Interviewer: What chemical problem does this site pose?

Designer: The site, on the molybdopterin synthase sulfur carrier subunit from Nitrosomonadales, mixes greasy and charged side chains across a helix and a neighbouring loop. A binder has to cover the nonpolar surface without stranding polar groups away from water. All the structures and outcomes here are computed predictions, untested by experiment.

Interviewer: The target sequence is: MKIEIVYFGKPRENLNISQETVDVPDESLTLTGLLAWLSLRGELWAQEMNEDRVRCAVNQEFAGLARPLNENDEIAITAHYHGCSEFWINDSRLRPIEPRFRENPCS

The starting binder, a nanobody, is: EVQLVESGGGLVQTGDSLRLSCAASGSDGGGYLMAWFRQAPGKQRELVARVDSNGNTFYADFAKVRFTISRDTAKQTVYLQMSSLRPEDTAVYYCAVIVNNRLYWGQGTQVTVSS

The two are predicted to dock like this:
Amino acid sequence: MKIEIVYFGKPRENLNISQETVDVPDESLTLTGLLAWLSLRGELWAQEMNEDRVRCAVNQEFAGLARPLNENDEIAITAHYHGCSEFWINDSRLRPIEPRFRENPCS
Amino acid sequence: EVQLVESGGGLVQTGDSLRLSCAASGSDGGGYLMAWFRQAPGKQRELVARVDSNGNTFYADFAKVRFTISRDTAKQTVYLQMSSLRPEDTAVYYCAVIVNNRLYWGQGTQVTVSS
Repeated sequence: MKIEIVYFGKPRENLNISQETVDVPDESLTLTGLLAWLSLRGELWAQEMNEDRVRCAVNQEFAGLARPLNENDEIAITAHYHGCSEFWINDSRLRPIEPRFRENPCS
Repeated sequence: EVQLVESGGGLVQTGDSLRLSCAASGSDGGGYLMAWFRQAPGKQRELVARVDSNGNTFYADFAKVRFTISRDTAKQTVYLQMSSLRPEDTAVYYCAVIVNNRLYWGQGTQVTVSS
């Protein structure tokens, strides 16, 4: 199964990768399974692809981790900002929250 | 539910070889990704090697020459053949598998390499 992954925020910066196309050998993959698959690339990936630390979208719509993946899906992965989900606020597309938002990210 | 049993660890001397085994039980189709990690005292856990369901392998730089990962899909078992062991290879070695979209870790097996 071929999918495209786009990274934003901390994952993008810490892993030094903005996007990639991957060919995953399992046709039954969910977002949870994708995060697990990416985690076994190495220690830094295991830290960044932690289910409690990431927020995902499939084809530009926010998705729960149980969401099944299909051939040619576009998966966006960014940091889950504890206390609020910073990238939901700014627009209809996923992107990192600007630094000034962190001063008062949640009411 | 998948359970992992590591074996083959122990105390050996510099230059010795060891073969680690990890058997996955409770899986119908086997794991599609199997891996070995290690954690030395006071250090972060690090990847040693991984193998996918197609047999494609990846090795950390320190393992490329001295270690070989292999799997027996019929037995749902992954192996790590370690050769030319050094004191710096002393660590707890953990098996990891992905089965049914879930990551499972073993309890670890101790490898100690004395000079």

Numbering runs sequentially along each chain rather than by an antibody scheme, and each trial edits the best binder so far, the current lead. The first edit is T57I, at a CDR2 threonine with no stable target contact. Is it expected to enhance or reduce affinity?

Designer: It is expected to do neither, so the starting design stays. The isoleucine finds no partner either. Elsewhere, binder N101 trades a backbone hydrogen bond from target S28 to L29, binder Y32 leaves target L29, and binder Q44 leaves target E43.

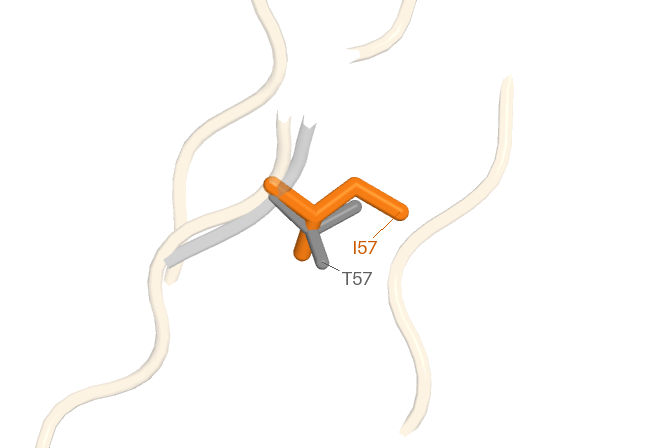
T57I, with the old binder laid onto the new pose, the old side chain gray and the new one orange; target residues, blue in close-ups, are too distant to appear. Throughout, dashed lines are the polar contacts of just the one model drawn; the text counts only contacts that most of the models share.

Interviewer: Binder F58, also in CDR2, has no lasting contact with the target. Would F58A hurt the binder's grip?

Designer: Yes, it is predicted to weaken binding. The variant has no reliable bound position, and the contacts do not explain why.

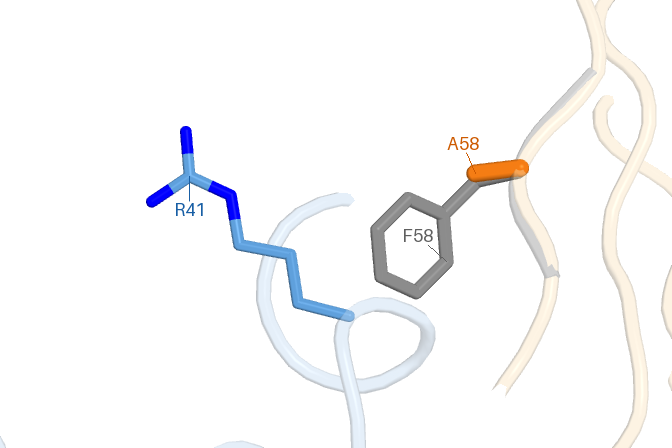
F58A laid onto the earlier design's pose, with target R41.

Interviewer: Binder R50 in CDR2 hydrogen-bonds to the backbone of target L40. How does R50Q alter the interaction?

Designer: The predicted interaction is greatly diminished, with no dependable binding arrangement. Glutamine is shorter and uncharged, so it probably cannot replace arginine's bond to the backbone near the helix end.

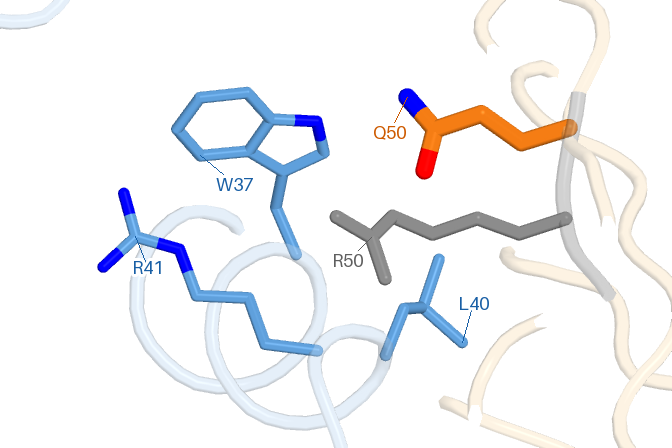
R50Q with target W37, L40 and R41.

Interviewer: Binder G29 in CDR1 makes no persistent target contact. Is G29S expected to raise or lower affinity?

Designer: It is expected to raise it, and this variant becomes the current lead. The serine does not engage the target, though binder A35 now meets target L40 and binder Q44 loses target E43. Serine allows fewer backbone shapes than glycine, so it may steady the loop.

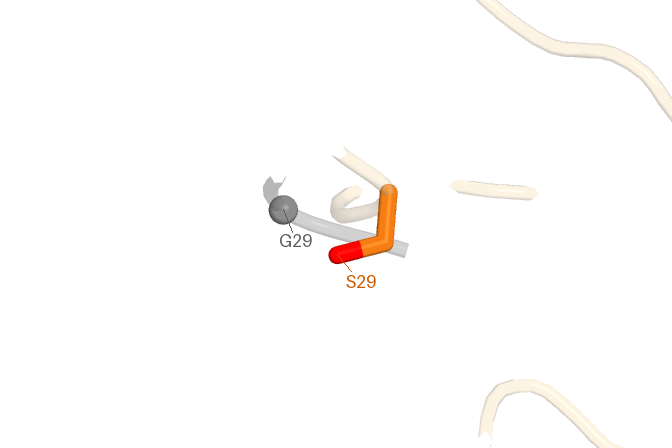
G29S, with no target residue near enough to draw.

Interviewer: In CDR3, binder N101 hydrogen-bonds to the target backbone at S28, T30 and G33 and to the T30 side chain, while resting against L29, T30 and G33. Would N101L loosen the grip?

Designer: Yes, predicted binding is much weaker, and the binder cannot be placed with confidence. Leucine is similar in size, but its side chain forms no hydrogen bonds, so it likely leaves those polar target groups without a partner.

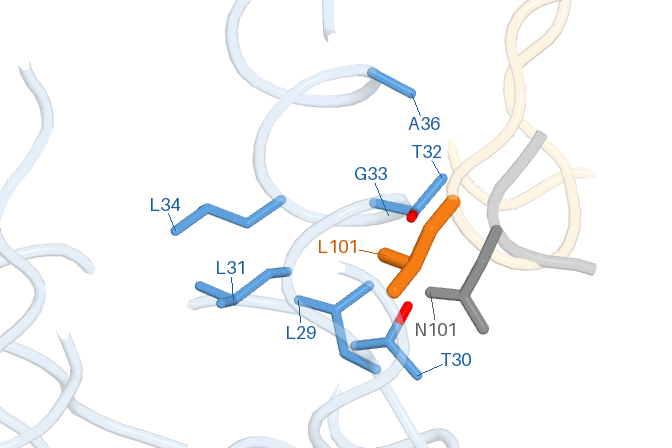
N101L laid onto the earlier pose, with target residues including L29, T30 and G33.

Interviewer: Binder Y32 in CDR1 now only grazes target E27, while binder R50 lies against target L40 and bonds to its backbone. What do Y32P and R50G together do to the interaction?

Designer: The modelled interaction is sharply diminished, and no convincing complex emerges. Proline may distort CDR1, and glycine removes arginine's hydrogen bond. The R50Q result suggests that losing arginine could suffice, but this trial cannot divide the blame.

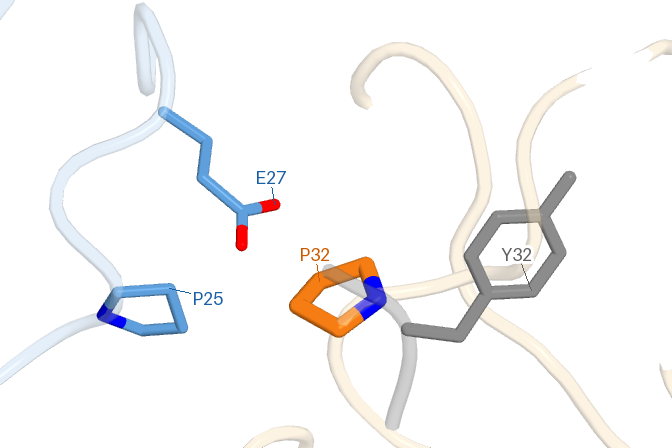
Y32P laid onto the earlier pose, with target P25 and E27.

Interviewer: Binder I98 in CDR3 sits against target A36, W37 and L40. Should we expect I98P to enhance or reduce affinity?

Designer: Expect a large reduction, with the binder's placement left uncertain. Proline probably covers this nonpolar helix face less well, and it also restricts the backbone and removes an amide hydrogen.

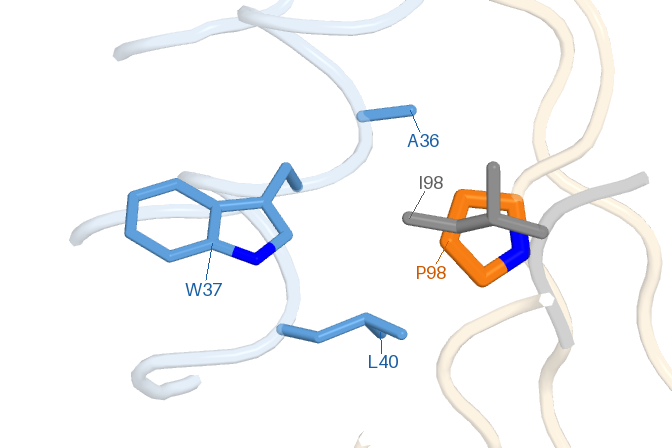
I98P laid onto the earlier pose, with target A36, W37 and L40.

Interviewer: Binder A35 in CDR1 contacts target L40, and binder S53 in CDR2 brushes target E27. Would A35L with S53D hurt the grip?

Designer: Yes, the pair is predicted to weaken it severely, leaving no trustworthy pose. Leucine might crowd target L40, and aspartate might repel target E27, but neither edit is tested alone.

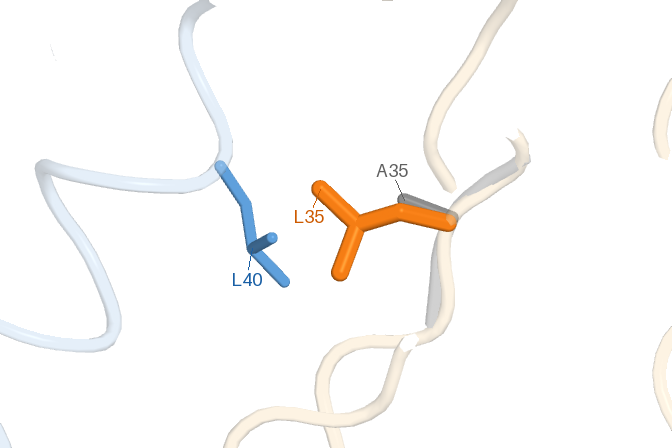
A35L laid onto the earlier pose, with target L40.

Interviewer: Binder A96, at the base of CDR3, just reaches target L40. How does A96M change the interaction?

Designer: The computed interaction is greatly diminished, and the binder finds no clear seat. There is probably too little room beside target L40 for methionine's long side chain.

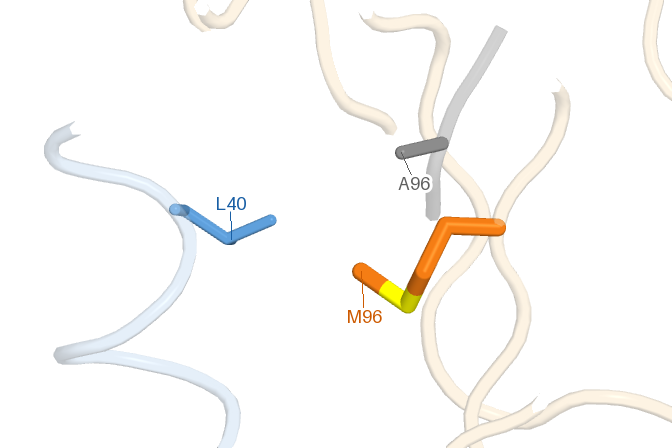
A96M with target L40.

Interviewer: Binder L103 in CDR3 presses against target L40. Is L103I expected to be affinity-enhancing or affinity-reducing?

Designer: It is expected to be strongly reducing, with no reliable complex. Isoleucine has the same atoms but branches closer to the backbone, which suggests that shape matters here as well as greasiness.

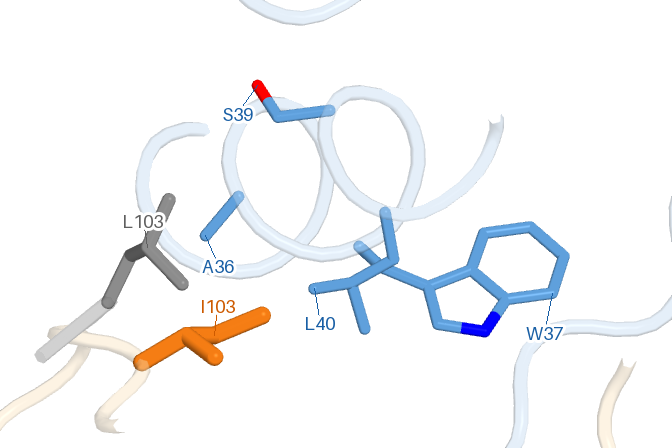
L103I with target A36, W37, S39 and L40.

Interviewer: Binder Y32 skims target E27, and binder R102 in CDR3 lightly touches target T32. Would Y32F with R102K weaken the binder's hold?

Designer: No, it is predicted to improve, and both edits join G29S in the current lead. F32 nestles against target L29 and W37, while K102 has no regular partner. Binder D52 gains target P25, and binder A96 and W105 meet target L40 as binder A35 leaves it. Dropping tyrosine's hydroxyl may suit the nonpolar patch, though the lysine could also contribute.

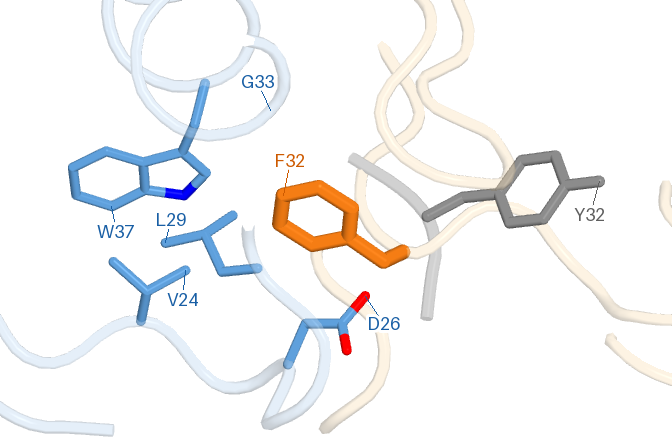
Y32F with target residues including V24, L29 and W37.

Interviewer: Binder N54 in CDR2 has a glancing contact with target P25, and binder L103 still leans on target L40. How do N54G and L103P alter the interaction?

Designer: It is predicted to be much diminished, with no well-defined pose. Given the L103I result, proline disrupting the fit around target L40 is plausible, but the glycine's share is unknown.

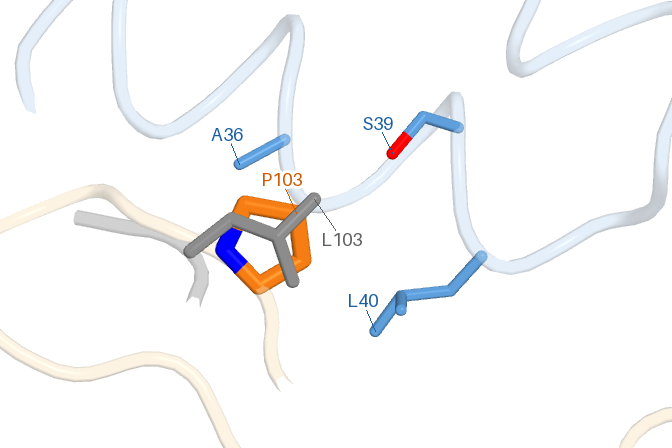
L103P with target A36, S39 and L40.

Interviewer: Binder D28 in CDR1 has no consistent target contact. Is D28T expected to increase or decrease affinity?

Designer: It is expected to decrease it greatly. The threonine also stays clear of the target, yet binder A96 loses target L40, and binder N101 loses its bond to the backbone of target S28. An indirect change in loop shape is possible, but local contacts offer no explanation.

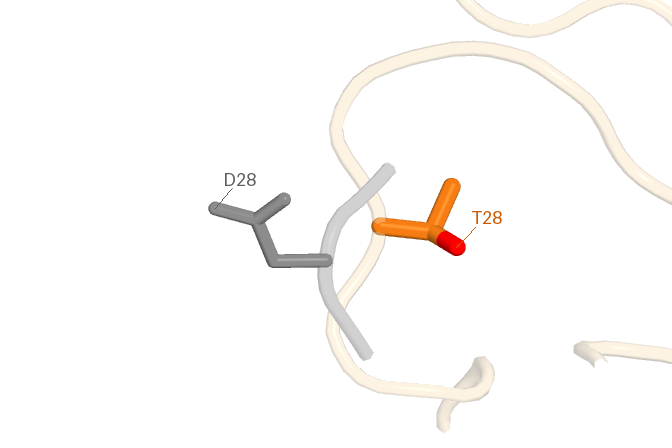
D28T, with no target residue within drawing range.

Interviewer: Binder F32 rests on target L29 and W37, and binder L103 on target L40. Would F32I with L103P hurt the grip?

Designer: Yes, modelled binding is far weaker, and the bound arrangement is unresolved. Both variants containing L103P fare badly, which makes it a suspect, although replacing the flat ring with isoleucine may cost something too.

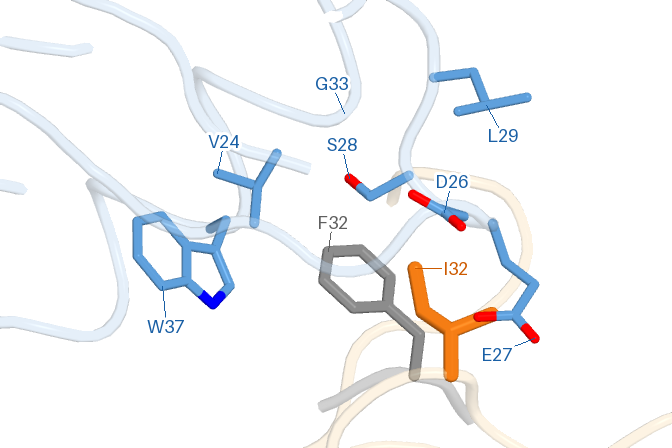
F32I with target residues including V24, L29 and W37.

Interviewer: Binder L33 in CDR1 touches both W37 and L40 on the target. What does L33R do to the interaction?

Designer: The predicted interaction falls steeply, with no credible pose. Arginine likely brings a charge into a greasy contact, where it would shed water without gaining a good partner.

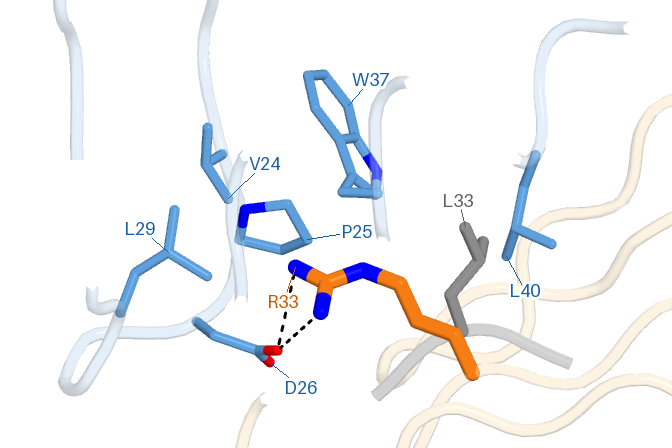
L33R with target residues including L29, W37 and L40.

Interviewer: Binder F32 covers target L29 and W37, and binder D52 in CDR2 lies against target P25. Are F32L and D52W together expected to enhance or reduce affinity?

Designer: They are expected to reduce it greatly, and the complex is too uncertain to read contacts from. Tryptophan may be too bulky beside target P25, or leucine may cover less surface; this pair alone cannot tell us.

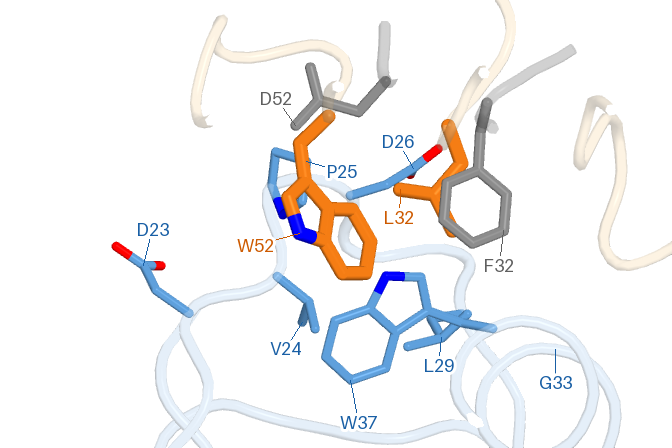
F32L and D52W with target residues including P25, L29 and W37.

Interviewer: Binder F58 in CDR2 still has no stable target partner. Would F58E hurt the binder's grip?

Designer: No, it is predicted to improve it greatly, and the edit enters the current lead. E58 makes no lasting target contact itself. However, binder L47 now meets target R41, and binder R50 adds a hydrogen bond to the backbone of target W37 while coming close to target R41. Glutamate may offset those neighbouring positive charges or help orient R50. That is an inference, but it fits alanine's failure to help here.

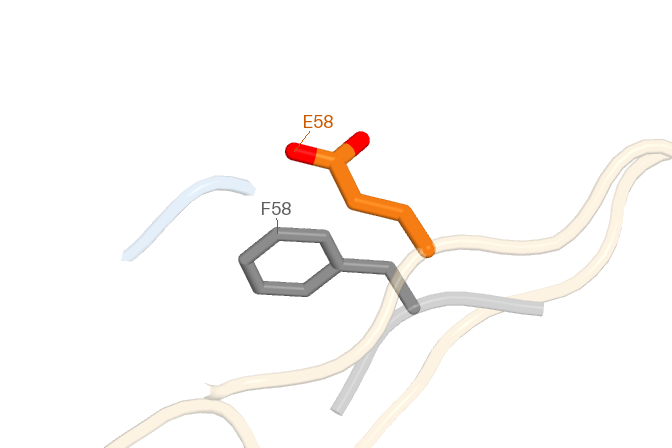
F58E, with no target residue close enough to show.

Interviewer: Binder F32 now contacts target V24, P25, E27, L29 and W37. Binder S53 touches target P25 and hydrogen-bonds to target E27. How do F32L and S53R alter the interaction?

Designer: They leave the predicted interaction about the same, so the current lead stays. L32 keeps target V24, P25 and W37 and adds D26, but loses E27 and L29. R53 lies against target P25, bonds to its backbone and forms a salt bridge with target D26, while binder D52 gains target W37. The new polar contacts may balance those lost. Leucine is tolerated in this setting, which casts more suspicion on D52W in the earlier pair.

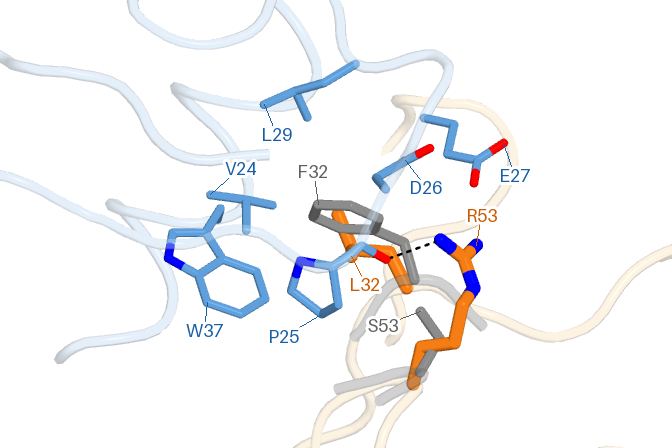
F32L and S53R with target residues including P25, D26 and W37.

Interviewer: Which design is best overall?

Designer: The one carrying G29S, Y32F, F58E and R102K. It is predicted to bind far better than the start, with a confidently modelled interface. Its sequence is: EVQLVESGGGLVQTGDSLRLSCAASGSDSGGFLMAWFRQAPGKQRELVARVDSNGNTEYADFAKVRFTISRDTAKQTVYLQMSSLRPEDTAVYYCAVIVNNKLYWGQGTQVTVSS

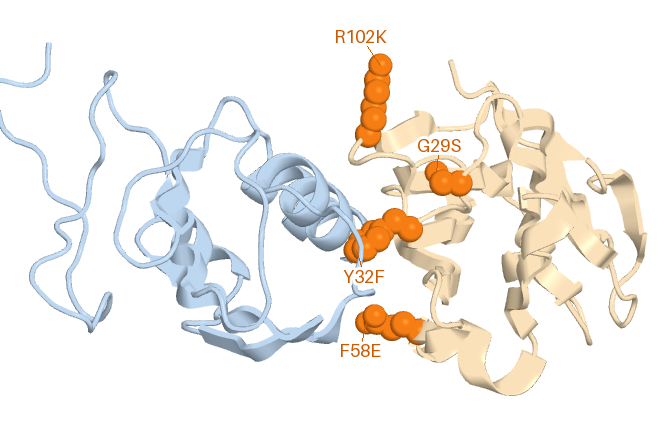
The whole final complex, with the target pale blue, the binder pale orange and side chains that differ from the start as orange spheres.

Interviewer: What does this target want from a binder?

Designer: The predictions favor a closely fitted nonpolar surface around target W37 and L40. Binder L33 and I98 touch both, while binder F37, A96, L103 and W105 surround L40. Binder position 96 seems to need a small side chain, and 103 the shape of leucine. A hydrophobic residue at binder position 32 extends the cover toward target V24 and P25, with phenylalanine retained and leucine tolerated alongside S53R.

They also favor polar anchors to the target backbone: arginine at binder position 50 for the helix, and asparagine at 101 for the loop. Away from direct contact, they prefer D28, S29 and E58 on the binder.

They argue against a charge at binder position 33, extra bulk at 96, proline in the contacting part of CDR3, and removing either anchor. Large side chains at binder positions 35 and 52 also look risky, although that evidence comes only from paired edits.